# Mutating a minibinder against a DUF4258 protein

The target, a DUF4258 domain-containing protein from Lichenibacterium minor (possibly one domain of it): MKERLRMAQANYKTETGVVRSVAANPSCHWIWTRHAREEMRNDQRVIADIQHALTNGHVDLIERKQDDVWRVLGRDLDGKPCGVACAVDEDIPSIKVITTF

The starting binder, 90 residues long: RRRRRRRREEEEEERRRRRRRIRRLLRKLDDELFKSKENDDGDITESDAAQALLRLYREFIELILRYFTSRQIRRIIDFAIDEVLRRRRQ

Structure prediction before any mutation:
């Protein structure tokens, strides 16, 4: 196993700190796509479940297509695993919730 | 001759009932938010969420008290009150 490559691949600690900080910011602007709202309804999750998962989760994947999409793994308010694909803007600040799992 | 086991079970059942009631209130808040308005892309913005939160503020307060510190709760309440008062003056 390549020790340095493994640590570099697991290093989303900066982005985890960013999403947690932005999600906890009272001035954060939240954007909910239609698809995210449909997924939340199907899984019987509410806004507070998603905000909890983002405030207390960690970034495990970033897809860099046209815009960066961050996958955050956390837990909902019932303690169940909850994944969130979101776009984070630290400057506005804002979080756009694109889909949930 | 105290029934401490039964009191503990009753308290746990009351906590489960409170949690279900809080979750129903949260879903009602979401339903109000998501029914009120979409922009041209079908997205719901935070301003609608803030208004929905303020409409259900009293029912939401128990959840806030359970999960947030006293300082966080004070800031949330102060922000919500200030926002309501500013919108009324407009």
């Amino acid at each position: 196993m390549k020790e340095r490559l493994r640590m570099a691949q697991a290093n989303y600690k900066t982005e985890t700190g960013v999403v947690r900080s932005v999600a906890a910011n009272p001035s954060c602007h939240w954007i909910w796509t239609r698809h995210a709202r449909e997924e939340m309804r199907n899984d019987q999750r509410v806004i507070a479940d998603i905000q909890h998962a983002l405030t207390n989760g960690h970034v495990d994947l970033i897809e860099r297509k046209q815009d960066d999409v961050w996958r955050v793994l956390g837990r909902d308010l019932d303690g169940k695993p909850c994944g969130v694909a979101c776009a984070v803007d630290e400057d506005i600040p804002s979080i756009k919730v694109i889909t949930t799992f | 001759r105290r029934r401490r086991r039964r009191r503990r079970e009753e308290e746990e059942e009351e906590r489960r009932r409170r949690r279900r009631r809080i979750r129903r209130l949260l879903r009602k808040l979401d339903d109000e938010l998501f029914k009120s308005k979409e922009n041209d892309d079908g997205d719901i913005t935070e301003s609608d969420a803030a208004q929905a939160l303020l409409r259900l503020y009293r029912e939401f307060i128990e959840l806030i008290l359970r999960y947030f510190t006293s300082r966080q709760i004070r800031r949330i309440i102060d922000f919500a009150i200030d926002e309501v008062l500013r919108r009324r003056r407009q």

The site combined an exposed strand around target Trp30 and Trp32, a nonpolar patch including Met40, Val46 and Ile47, and charged residues such as Arg34, Arg37, Asp49 and Asp78. The binder laid its first helix across the patch and paired a short strand with the target's.

All structures and outcomes here were computed rather than measured, with each effect reflecting how a prediction rated the interface. Each design was made from, and compared with, the best so far, called the parent sequence.

## D30E and F34K

The design with D30E and F34K ranked far worse than the parent sequence. In the binder's first helix, Asp30 had hydrogen-bonded to the backbone of target Ile47, while Phe34 sat against Trp32, Arg37, Met40 and Ile47. The mutant could not be placed reliably. Lysine probably suited that largely nonpolar pocket poorly, though either mutation could have contributed.

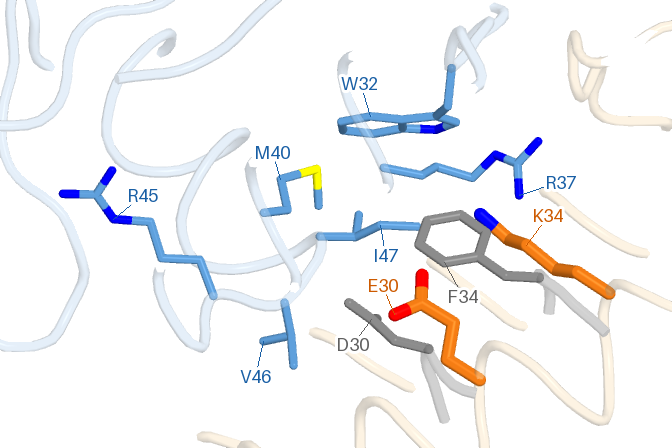
F34K and D30E near target Trp32, Arg37, Met40 and Ile47, with old side chains gray, new ones orange and target residues blue. Throughout, dashed lines are the polar contacts of just the one model drawn; the text counts only contacts that most of the models share.

## R19N and T45M

R19N with T45M was predicted to weaken binding. Binder Arg19, in the first helix, had only grazed target Asp78, and Thr45, in the strand, had grazed Trp30. The new binding position was uncertain, and such faint contacts did not explain the loss.

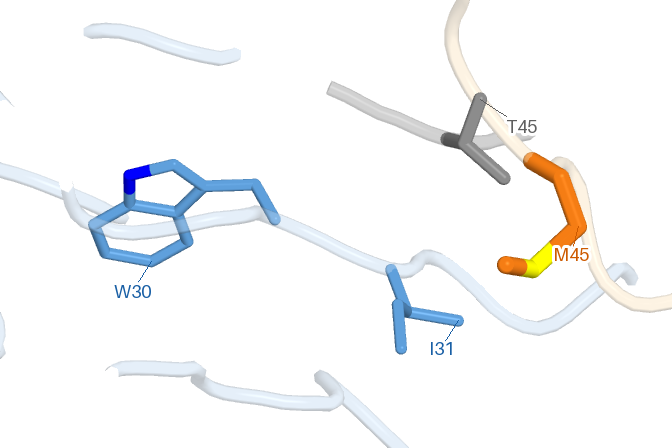
T45M beside target Trp30 and Ile31.

## D30H and D41R

Combining D30H and D41R gave a design that scored below the parent sequence, with no dependable docked structure. Binder Asp41, in a loop, had no lasting target contact, so suspicion fell on position 30. Histidine may have been too bulky to reproduce aspartate's fit against target Val46 and Ile47.

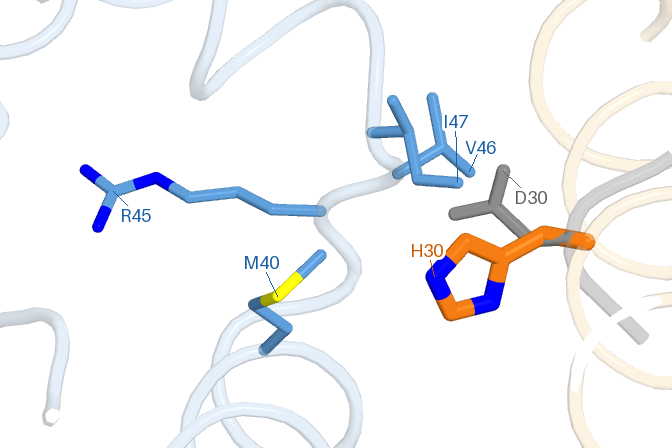
D30H near target Met40, Val46 and Ile47.

## R19K and D30E

The R19K and D30E design was expected to be a weaker binder. Both mutations preserved charge, yet the complex was again uncertain. Glutamate's extra carbon may have spoiled the hydrogen bond to the target Ile47 backbone, although Asp30 was never changed alone.

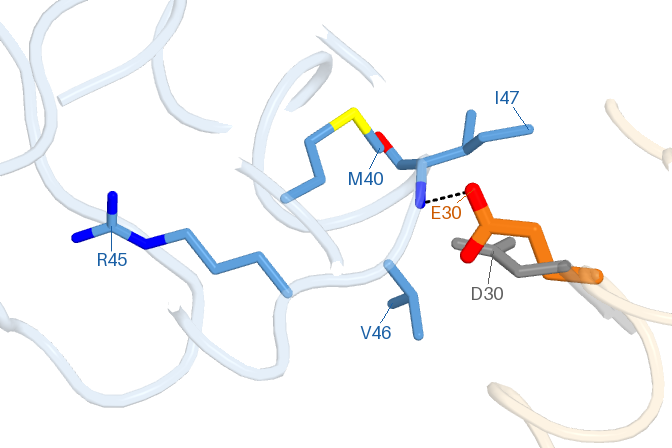
D30E beside target Arg45, Val46 and Ile47.

## E46L and V84F

E46L together with V84F was predicted to strengthen binding. In the binder strand, Leu46 kept the backbone hydrogen bond to target Trp30 and added side-chain contact with Trp32. Binder Gln51 also settled against Trp30.

Leucine plausibly made a better neighbor for an aromatic ring than charged glutamate. Binder position 84, in the third helix, stayed off the interface, but could have acted through the fold. Both mutations were carried forward.

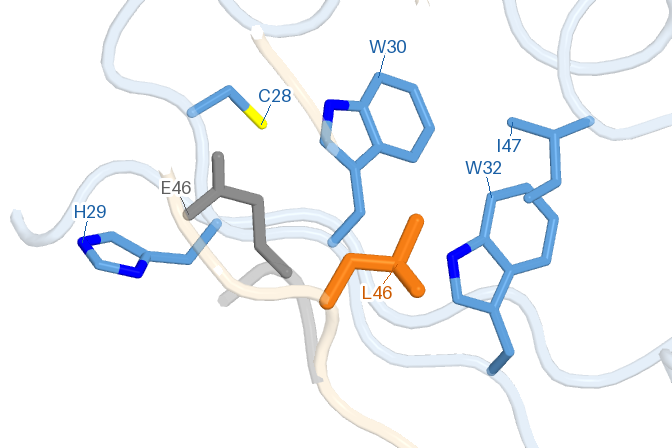
E46L with target Trp30, Trp32 and Ile47.

## I22R and D48P

With I22R and D48P, the design ranked higher. Asp48, in the binder's second helix, had just brushed target His29, whereas Pro48 rested against both Ser27 and His29. Proline's compact, rigid ring may have fitted this edge more closely. Binder position 22 made no persistent contact before or after, and the pair joined the parent sequence.

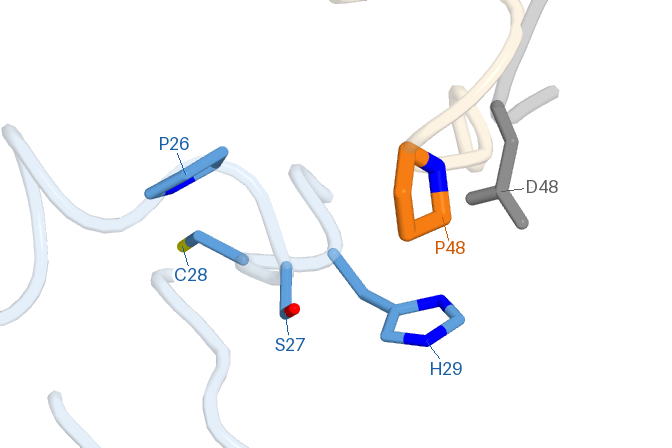
D48P next to target Ser27 and His29.

## R23G and R55V

R23G plus R55V scored far below the parent sequence. Arg23, in the binder's first helix, had formed salt bridges with target Asp49 and Asp78 and a hydrogen bond to the Gln44 backbone. Arg55, in the second helix, had merely skimmed target Pro26. No reliable complex emerged, most plausibly because glycine could supply none of arginine's interactions.

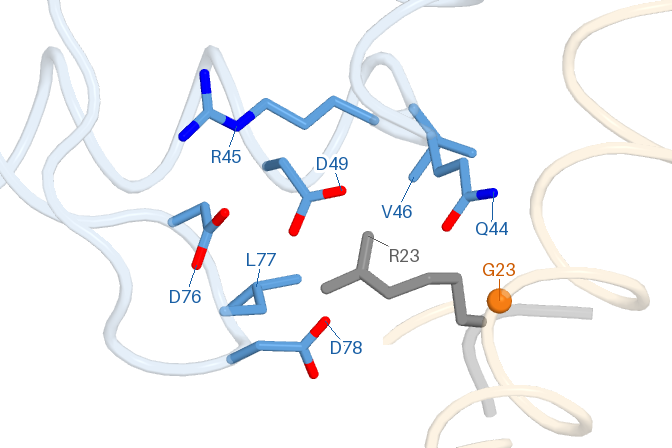
R23G facing target Gln44, Asp49 and Asp78.

## R19Y and F34V

The pairing of R19Y and F34V ranked much lower. Binder Tyr19 gained a hydrogen bond to target Asp78, but Val34 reached only Arg37, losing Trp32, Met40 and Ile47. Binder Thr45 also lost contact with target Ile31. Together with the lysine variant, this suggested that position 34 needed both bulk and nonpolar character.

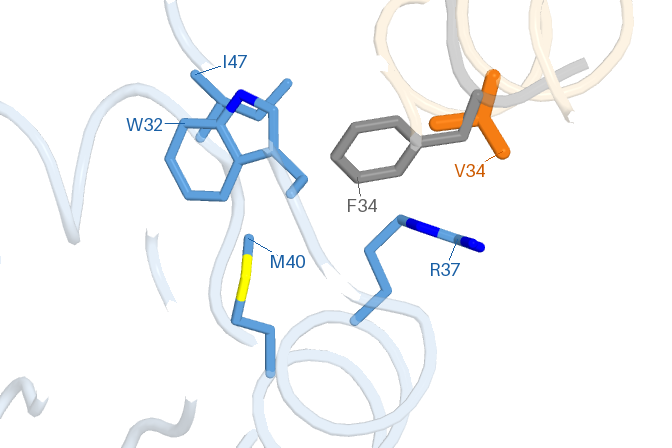
F34V among target Trp32, Arg37, Met40 and Ile47.

## R19D and R27E

Introducing R19D and R27E was predicted to weaken binding. Binder Asp19 lost the light touch on target Asp78, and Glu27, further along the helix, kept Val46 but lost Gln44. Two charge reversals near the target's acidic patch may have been unfavorable, as may the shorter side chains.

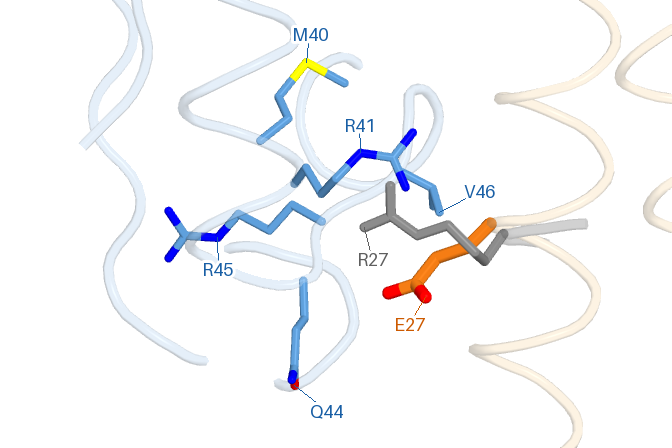
R27E near target Arg41, Gln44 and Val46.

## I44F and R58K

I44F with R58K ranked worse. In the binder strand, Phe44 retained the backbone pairing with target Trp32 and the contact with Arg37, and added ring contact with Trp32. In the second helix, Lys58 still touched target Ala48 but lost the hydrogen bond to target Gln51.

Nearby, binder Asp40 and Asp41 picked up interactions with target Arg37 and Arg34, respectively. However, binder Glu38 lost its salt bridges to both, and Phe34 lost target Met40. The larger ring may have rearranged the loop at a net cost.

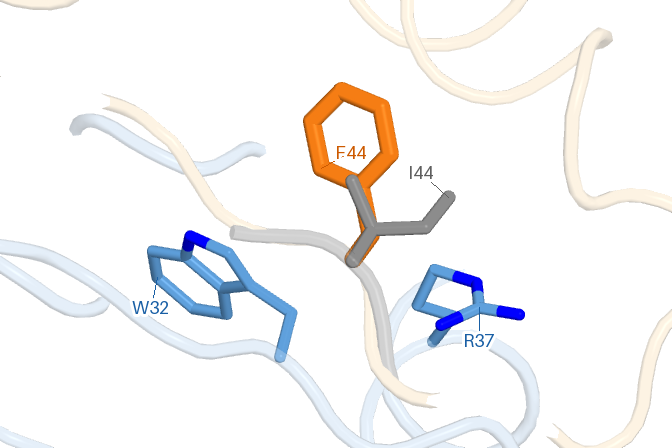
I44F alongside target Trp32 and Arg37.

## R23I and R55N

The design carrying R23I and R55N was expected to be a weaker binder. Binder Ile23 only skimmed target Gln44, Val46 and Asp78, while Asn55 traded a faint contact with target Pro26 for one with target Gln51. Losing arginine's salt bridges and hydrogen bond at position 23 was the likelier cause.

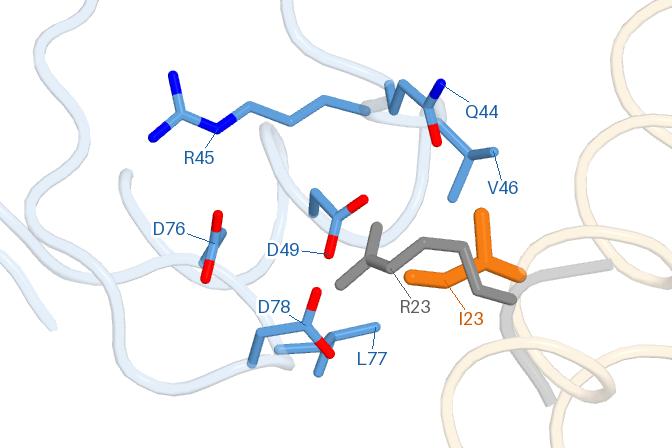
R23I with target Gln44, Val46, Asp49 and Asp78.

## I44V and P48A

I44V and P48A together scored below the parent sequence. Binder Val44 kept its contacts with target Trp32 and Arg37, but Ala48 lost His29 and only brushed Pro26 and Ser27. Binder Phe34 again lost target Met40, as in the I44F design. Isoleucine may have been the best size to support that pocket, though losing proline could also explain the drop.

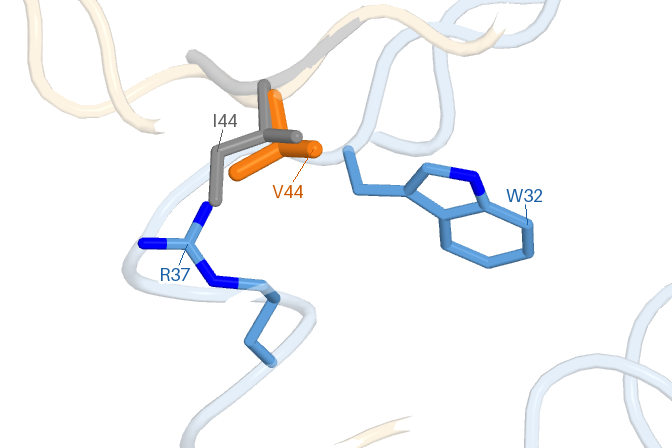
I44V beside target Trp32 and Arg37.

## R23M and R27K

R23M combined with R27K ranked lower. Binder Met23 and Lys27 both lay against target Val46, but the contacts with Gln44 and both salt bridges from position 23 disappeared. A new bridge from binder Arg19 to target Asp78 did not make up the difference. Methionine's length was apparently no substitute for a positive charge.

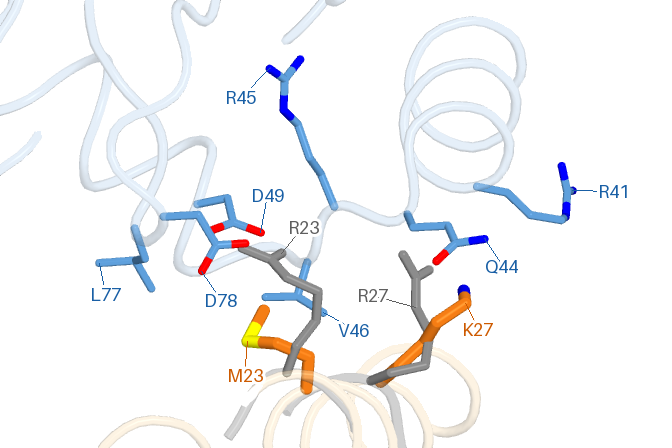
R23M and R27K near target Gln44, Val46, Asp49 and Asp78.

## L26F and D82A

L26F with D82A was predicted to strengthen binding. In the parent sequence's first helix, Leu26 touched only target Val46, whereas Phe26 covered Ala48 as well. The broader ring probably buried more of this nonpolar surface. Binder position 82, in the third helix, stayed clear of the target, and its share was unknown. Both mutations were kept.

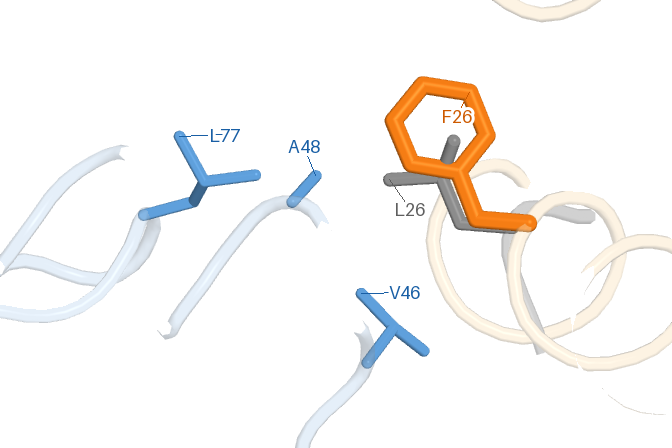
L26F near target Val46, Ala48 and Leu77.

## A50V and R75A

The A50V and R75A design ranked about level with the parent sequence. Neither binder position, in the second and third helices respectively, held a target contact before or after. The parent sequence stayed unchanged.

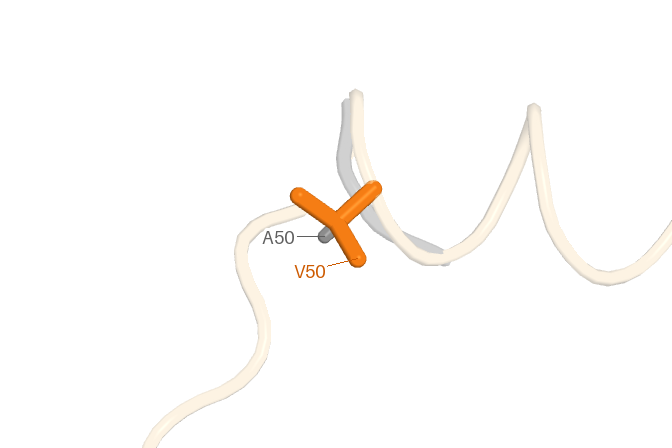
A50V, with no target residue close enough to be drawn.

## D43T and E83A

D43T and E83A left predicted binding essentially unchanged. In the binder loop, Thr43 gave up aspartate's salt bridge to target Lys96, kept Ile31 and Thr33, and added Trp32. The gain may have offset the loss, while binder position 83 remained away from the target. Neither mutation was kept.

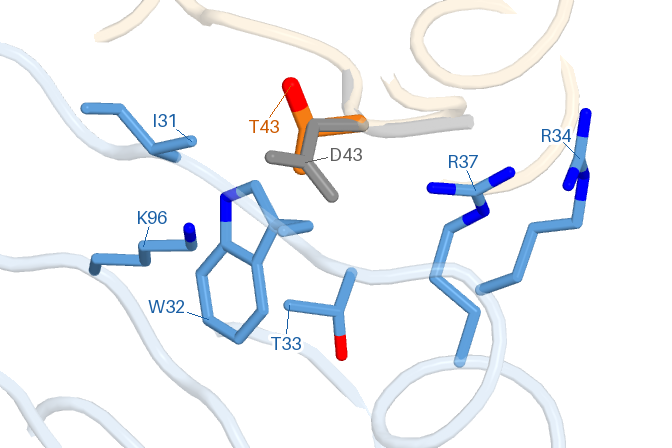
D43T with target Ile31, Trp32, Thr33 and Lys96.

## The resulting binder

The best design carried I22R, L26F, E46L, D48P, D82A and V84F. It ranked far better than the starting binder, and its interface was predicted with confidence.

Its sequence: RRRRRRRREEEEEERRRRRRRRRRLFRKLDDELFKSKENDDGDITLSPAAQALLRLYREFIELILRYFTSRQIRRIIDFAIAEFLRRRRQ

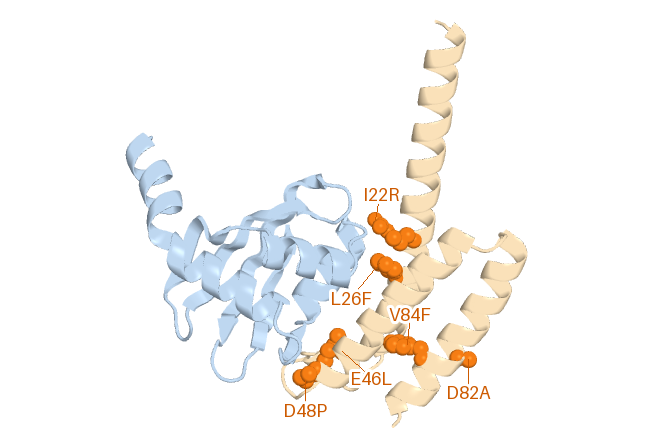
The final complex, with the target pale blue, the binder pale orange and side chains that differ from the start as orange spheres.

## What this target wants

Every design changed two residues, so these preferences were inferences. Along the binder's first helix, the predictions favored Arg23 against target Asp49 and Asp78, Phe26 over Val46 and Ala48, a short Asp30 at the Ile47 backbone, and a large aromatic Phe34 in the pocket by Trp32 and Met40. Arginine was also preferred at binder positions 19 and 27, on less clear evidence.

In the binder strand, they favored Ile44 and Leu46, pairing with the backbone of target Trp32 and Trp30, followed by Pro48 against Ser27 and His29. The best design also kept binder Glu38 bridged to target Arg34 and Arg37, and binder Arg58 hydrogen-bonded to target Gln51. The Lys96 salt bridge appeared replaceable.

The predictions argued against removing the charge at binder position 23, enlarging 30, putting a small or charged residue at 34, and resizing 44. They favored adding nonpolar contact while leaving those anchors intact.